# A nanobody against a Psychrosphaera Hpt domain

A methionine projects from a helix in the middle of this site, its flexible, greasy side chain available for packing. The target is an Hpt domain-containing protein from an unclassified Psychrosphaera, possibly just one domain of it, and the binder is a nanobody, numbered sequentially along its chain. Nothing here is measured in the lab: structures and outcomes alike are computed.

Target: MAIDGISQIDGFDTGLGIKNCMDDESLYLSIVGMYVTQLKQNVIDLQAQFDLSDWESYGKTCHSIKGASASVGAVKIQQESSVLEAAGKNSDELTISDLHNEFLQLLSTTYEALESL

Starting nanobody: QVKLEESGGGLVQAGGSLRLSCAASGSTDSLNAMGWFRQAPGKEREFVADISVSGGRTYYADSVKGRFTIYRDNYKNTVYLQMNSLKPEDTAVYYCNALSFEGFSFYWGQGTQVTVSS

A model of the two together, with the target as the first chain:
Amino acid sequence: MAIDGISQIDGFDTGLGIKNCMDDESLYLSIVGMYVTQLKQNVIDLQAQFDLSDWESYGKTCHSIKGASASVGAVKIQQESSVLEAAGKNSDELTISDLHNEFLQLLSTTYEALESL
Amino acid sequence: QVKLEESGGGLVQAGGSLRLSCAASGSTDSLNAMGWFRQAPGKEREFVADISVSGGRTYYADSVKGRFTIYRDNYKNTVYLQMNSLKPEDTAVYYCNALSFEGFSFYWGQGTQVTVSS
């Protein structure tokens, strides 16, 4: 079943995600589908914001990623987006520059894995 | 706060059709999805269908796929559930719901009864 495939993705806690969805697996799968769409747009937005040194918007995008990730149980992305959200709010260019490329790769790898299911 | 008002329930013969409506009002800018759940007597509430506010992505429970269609009127913050080829097993109270990822909040309507007779 699709749930088993999602559980195999590094950094996903599907038990937590399904619990957040009132123990309804169909709702969970719907929400995961919306998450894929959001991550694709987030990658585009973060790269544009990084290129413009728009750290305020970068932090806001990470805030959105954090909330959506918490909902679906994407705990690794949730943790990393929380760090980058704070860095964006503080205009911490060094932290963002150190983590940006690996974070975008994590997002892209994740939505590609979810789409292949 | 988001307020959801459902309508369109009723009694129908098997094989018939009904259309449910749900209008959202209040602080609707933060909503990410709207949809429907149902609860039959003695059973737990179960997901039926939803539609994303952005992009119009739809998802259906297997039990209704091909028979039910969800769609949204963007101008009125209203979601509709067209229910065709109704079966006695579809008898339930149908609840509109809305979801915001901000705080991961669920909002519920009062429910509307759908009864499908043999």
């Amino acid at each position: 079943m699709a749930i088993d495939g999602i559980s195999q993705i590094d950094g996903f806690d599907t038990g937590l995600g399904i619990k957040n969805c009132m123990d309804d697996e169909s709702l969970y799968l719907s929400i995961v589908g919306m998450y894929v769409t959001q991550l694709k747009q987030n990658v585009i937005d973060l790269q544009a914001q990084f290129d413009l040194s728009d750290w305020e918007s970068y932090g806001k995008t990470c805030h959105s990623i954090k909330g959506a990730s918490a909902s679906v149980g994407a705990v690794k992305i949730q943790q990393e987006s929380s760090v980058l959200e704070a860095a964006g709010k503080n205009s911490d260019e060094l932290t963002i520059s150190d983590l940006h490329n690996e974070f975008l790769q994590l997002l892209s790898t994740t939505y590609e894995a979810l789409e292949s299911l | 706060q988001v307020k959801l008002e459902e309508s369109g329930g009723g009694l129908v013969q098997a094989g018939g059709s009904l259309r449910l409506s749900c209008a959202a009002s209040g602080s609707t800018d933060s909503l990410n999805a709207m949809g429907w759940f149902r609860q039959a007597p003695g059973k737990e509430r179960e997901f039926v269908a939803d539609i994303s506010v952005s992009g119009g992505r739809t998802y259906y429970a297997d039990s209704v796929k091909g028979r039910f269609t969800i769609y949204r009127d963007n101008y009125k913050n209203t979601v509709y559930l067209q229910m065709n080829s109704l079966k006695p097993e579809d008898t339930a109270v149908y609840y509109c719901n809305a979801l915001s990822f901000e705080g991961f909040s669920f909002y519920w309507g009062q429910g509307t009864q759908v009864t499908v007779s043999s």

That methionine is target M34, initially touched by binder A33 in CDR1 and S52 and R57 in CDR2. Binder D50 hydrogen-bonds to target S30, while the framework covers target M22 and L27 and makes a backbone hydrogen bond to D24. Each step mutates the best design so far and is compared with it.

## The CDR3 rings and CDR2

Step 1. With F104->D and F106->L, the binder is predicted to grip far worse. In CDR3, F104 lies against target N20, C21 and S71, and F106 covers target M22 and L27. The variant has no reliable pose. Trading the rings for a charge and a smaller side chain plausibly strips away nonpolar packing.

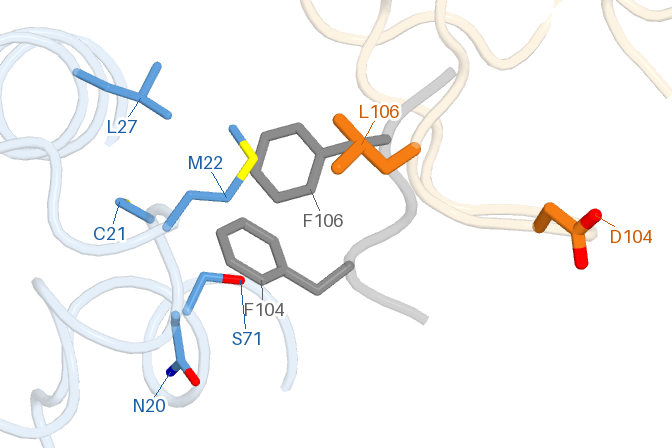
F104->D and F106->L overlaid on the earlier pose near target N20, M22 and L27, with old side chains gray, new ones orange and target residues blue. Here and below, any dashes link polar atoms that lie close in one sampled model; the text counts only contacts that most of the models share.

Step 2. Y59->G with F101->H probably leaves the binder holding much less tightly. Y59, in CDR2, rests along target S26, L29 and S30, and F101, in CDR3, meets target I31 and A68. Glycine removes one ring and histidine makes the other polar, but without a trustworthy pose I cannot apportion the loss.

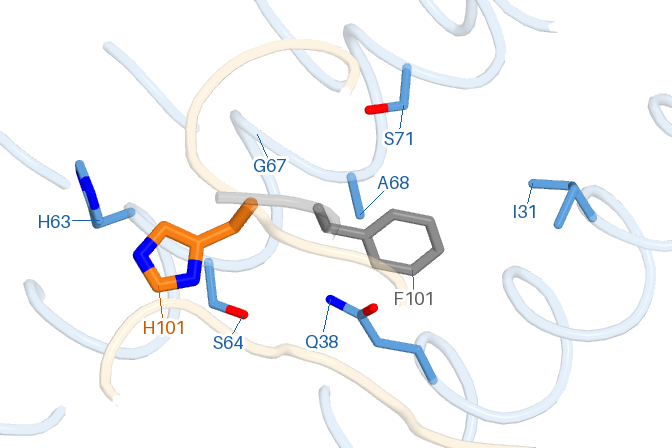
F101->H near target I31, A68 and S71.

Step 3. Predicted affinity after Y59->K and L99->F is sharply reduced. Lysine keeps only target S30 of the tyrosine's contacts. In CDR3, F99 touches target I31 as leucine does. Binder F101 gains target M34 and Y35, while binder S52 loses M34. A flexible lysine may be a poor substitute for a flat ring.

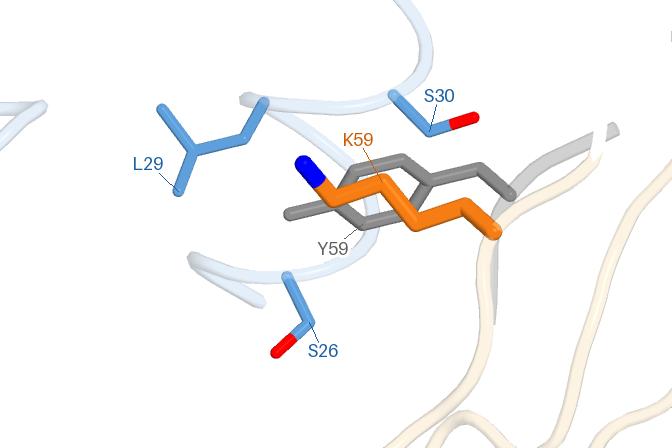
Y59->K beside target S26, L29 and S30.

Step 4. The modelled effect of F101->T and F104->Y on engagement is a large drop. No dependable pose emerges. Threonine may be too short and polar to replace the ring on target I31 and A68, although the hydroxyl added near target N20 is also a suspect.

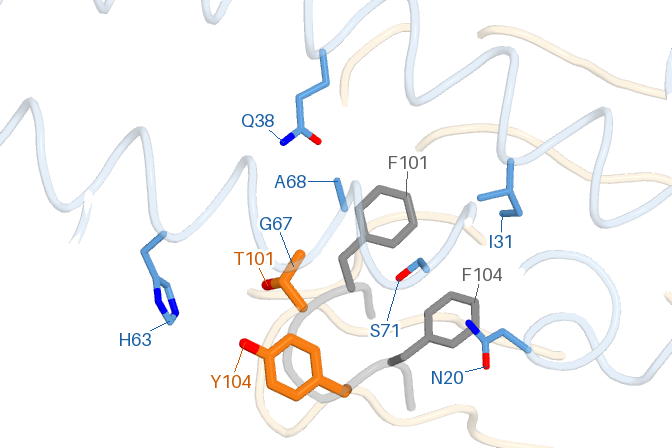
F101->T and F104->Y overlaid on the earlier pose, with target N20, I31, A68 and S71.

Step 5. In this binder, S52->H with F101->I greatly reduces predicted binding. The model cannot place the variant with confidence. Histidine adds bulk where serine meets target M34, and isoleucine, though nonpolar, lacks phenylalanine's flat face for target I31 and A68. Either could be responsible.

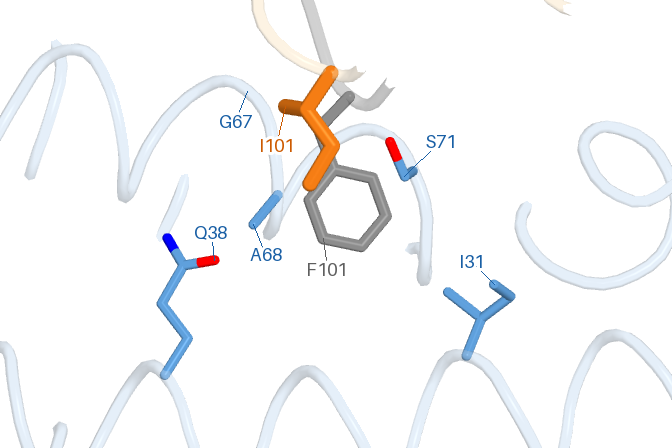
F101->I overlaid on the earlier pose near target I31 and A68.

## Around target M34

Step 6. In the S52->D, L99->F variant, the computed hold is stronger. D52 still lies against target M34, and F99 now spans both I31 and M34. Binder F101 adds target M34 and Y35, and binder F106 adds I31. Aromatic rings pack well on methionine, so a fuller hydrophobic cluster is a reasonable explanation. L99->F also appears in step 3, so its company evidently matters. Both mutations carry forward.

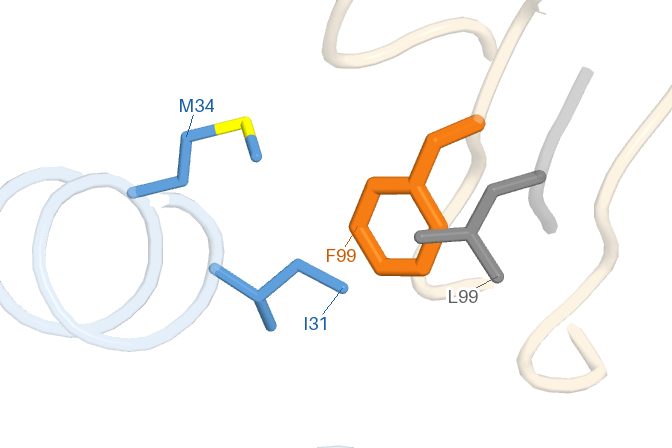
L99->F beside target I31 and M34.

Step 7. With A33->Y and D52->N, the predicted grip is far worse. Both original residues touch target M34, and the variant yields no credible pose. Tyrosine may crowd a space that suits alanine, while asparagine keeps aspartate's shape but drops its charge.

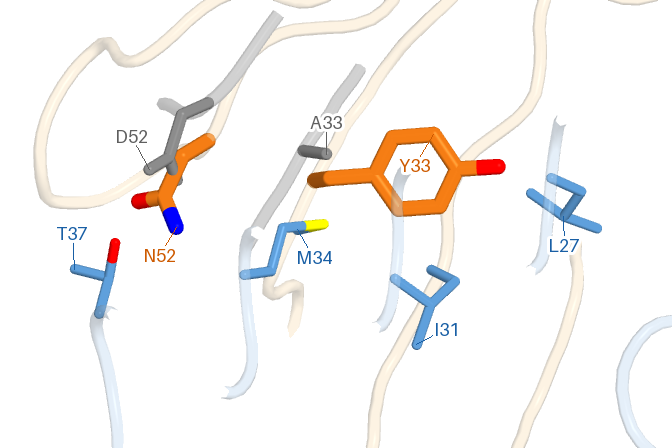
A33->Y and D52->N near target M34 and T37.

Step 8. A33->G with S54->A is expected to tighten binding. Glycine only grazes target M34, where alanine packs against it. In CDR2, S54 has no persistent contact, and A54 just brushes target T37. Binder D52 gains a hydrogen bond to T37, although binder R57 loses target G33 and binder Y59 loses S26 and L29. Perhaps the trimmed side chains let the loops settle, presenting the carboxylate to the threonine hydroxyl. Both mutations are kept.

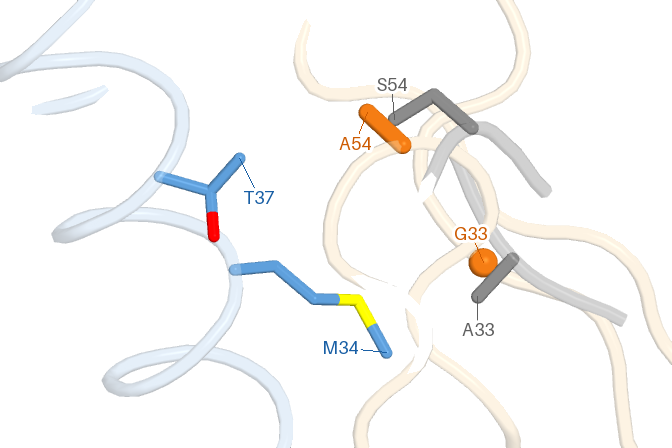
A33->G and S54->A beside target M34 and T37.

## The hydrophobic patch and its rim

Step 9. Computed affinity after Y59->L and F101->Y falls steeply. In the best design so far, binder Y59 rests on target S30, and F101 nestles among target I31, M34, Y35, A68 and V72. The variant's pose is uncertain. Burying a hydroxyl in that largely nonpolar pocket could be costly, as could losing the ring at 59.

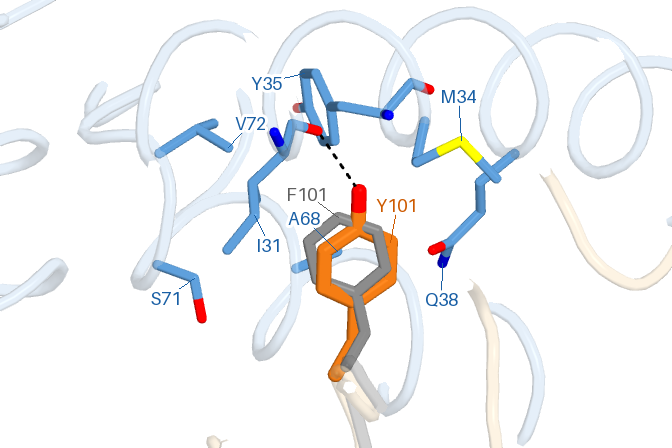
F101->Y among target I31, M34, Y35, A68 and V72.

Step 10. N32->D and F106->Y greatly weaken modelled engagement. The binder docks differently. In CDR1, N32's light touch on target M34 and Q38 disappears with aspartate. Y106 keeps target I31 and hydrogen-bonds to S71, but gives up M22 and L27. A new hydrogen bond need not repay lost hydrophobic packing.

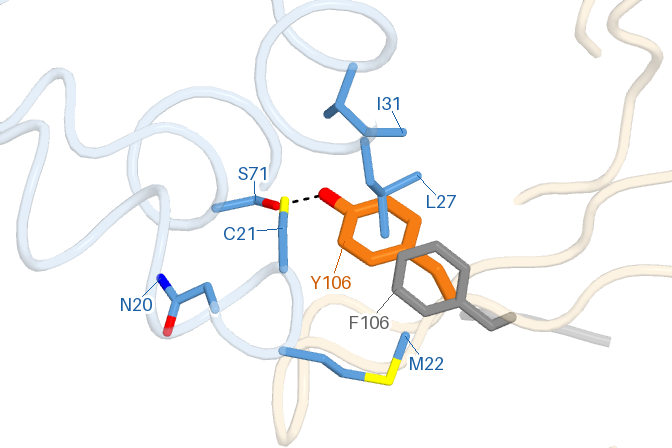
F106->Y near target M22, L27, I31 and S71.

Step 11. A54->E with F104->Y leaves predicted binding about the same. Glutamate skims target T37 just as alanine does. Y104 keeps the packing on target N20 and S71 and adds a hydrogen bond to N20's backbone, while binder N32 closes onto target M34. These polar surroundings seem to tolerate a hydroxyl, which points to F101->T as the likelier problem in step 4. Neither mutation is kept.

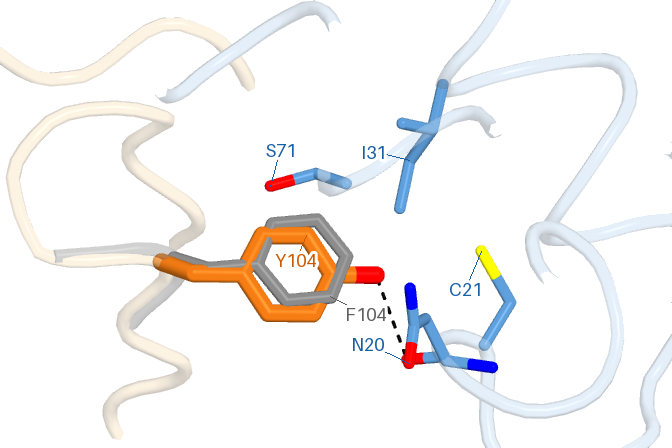
F104->Y beside target N20, C21 and S71.

## CDR1 and CDR2 along the target helix

Step 12. In the G33->P, Y59->L variant, the expected hold is much weaker. No convincing pose is found. Proline constrains a backbone that glycine leaves flexible beside target M34, and leucine again replaces the ring on target S30.

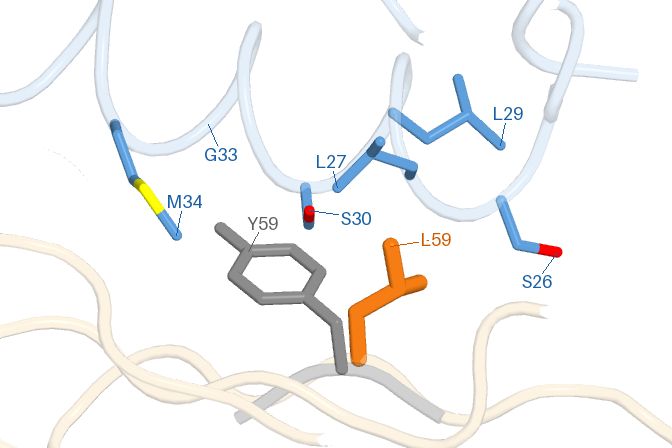
Y59->L overlaid on the earlier pose near target S26, L29 and S30.

Step 13. With D52->S and F99->L, the binder is predicted to grip far worse. These undo step 6. Serine keeps target M34 but loses T37 and its hydrogen bond, and leucine keeps I31 but loses M34. Binder Y59 gains target S26 and binder F104 gains I31, apparently too little to compensate. This supports the D52 and F99 pair without separating them.

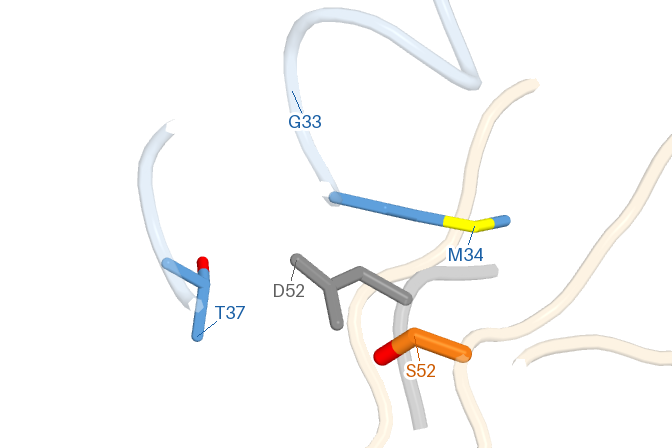
D52->S near target G33, M34 and T37.

Step 14. N32->F with D52->S probably loosens binding a great deal. F32 packs properly on target M34 and Q38, which asparagine hardly reaches, but S52 again forfeits T37. Binder F101 trades target M34 and Y35 for Q38, while binder R57 and Y59 regain target G33 and S26. The new ring may be competing with F101 for the methionine.

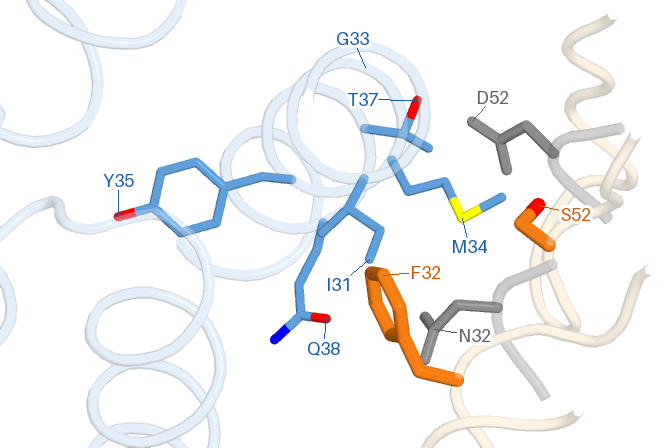
N32->F and D52->S near target M34, Y35, T37 and Q38.

Step 15. Predicted affinity after Y59->H and F99->Y is greatly reduced. H59 keeps target S30, adds S26 and hydrogen-bonds to its backbone. Y99 keeps target I31 and M34 and adds L27. The contacts do not explain the loss, though a hydroxyl among nonpolar side chains could carry a desolvation cost.

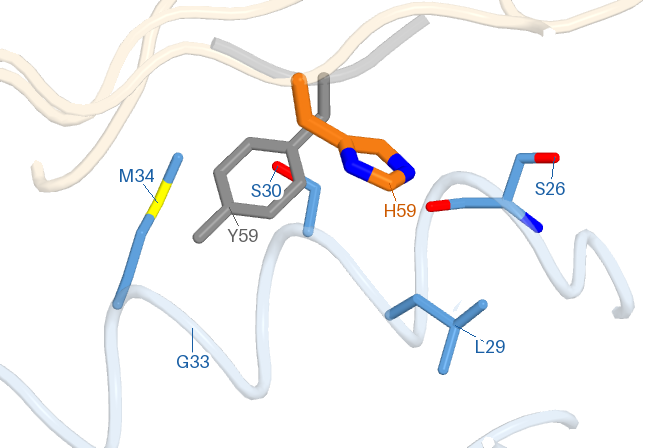
Y59->H beside target S26, L29 and S30.

Step 16. I51->M and Y59->N cut modelled engagement severely. In CDR2, I51's faint contact with target M34 and Y59's packing on S30 both vanish. Binder F47 loses target S26 and L27, and D52 loses M34, although F106 gains C21. This side of the interface appears to loosen as a unit.

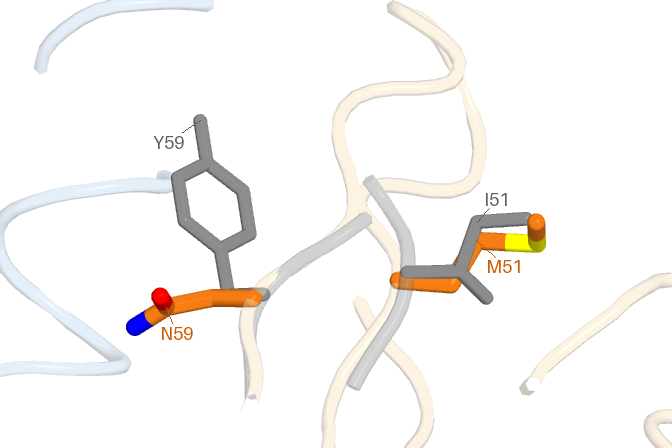
Y59->N and I51->M, with the old binder overlaid on the new pose and no target residue close enough to draw.

## The pocket beside target A68

Step 17. In this binder, F101->L with F106->N strongly reduces predicted binding. Leucine keeps target I31, M34, Y35 and A68 and makes a backbone hydrogen bond to S71, but misses V72. Asparagine abandons target M22, L27 and I31. Binder N32 gains target M34 and binder E102 gains S64, yet the lost hydrophobic cover probably outweighs these.

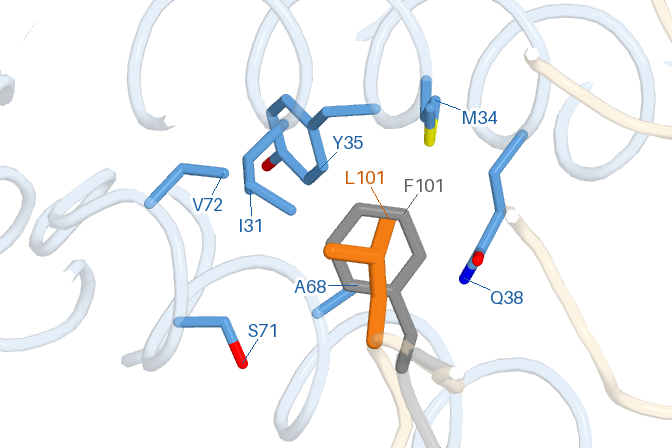
F101->L among target I31, M34, Y35, A68 and V72.

## What this target wants

The best design overall comes from step 8 and carries A33->G, S52->D, S54->A and L99->F. It has a confidently modelled interface and is predicted to bind far better than the start.

Final nanobody: QVKLEESGGGLVQAGGSLRLSCAASGSTDSLNGMGWFRQAPGKEREFVADIDVAGGRTYYADSVKGRFTIYRDNYKNTVYLQMNSLKPEDTAVYYCNAFSFEGFSFYWGQGTQVTVSS

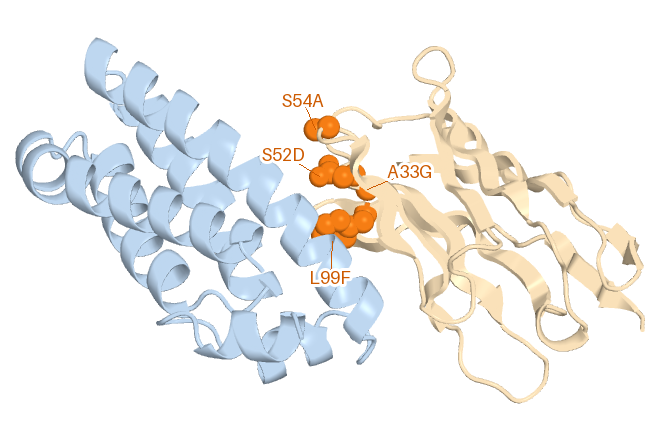
The whole final complex, target pale blue and binder pale orange, with side chains that differ from the start as orange spheres.

The predictions favor phenylalanines over the target's nonpolar patch: binder F99 on I31 and M34, F101 reaching Y35, A68 and V72, and F106 on M22, L27 and I31. Framework F37, F47 and W108, never mutated, extend that cover over target M22 and L27.

Around the patch, they favor binder D50 and D52 hydrogen-bonding to target S30 and T37, a small residue at binder 33, and tyrosine at 59, whose every replacement comes with a large predicted loss. Binder 54 seems to tolerate glutamate, and 104 either phenylalanine or tyrosine.

They argue against polar or smaller replacements for the central rings, bulk or proline at 33, and trading hydrophobic packing for an extra hydrogen bond. Because the mutations come in pairs, each single-position preference remains an inference.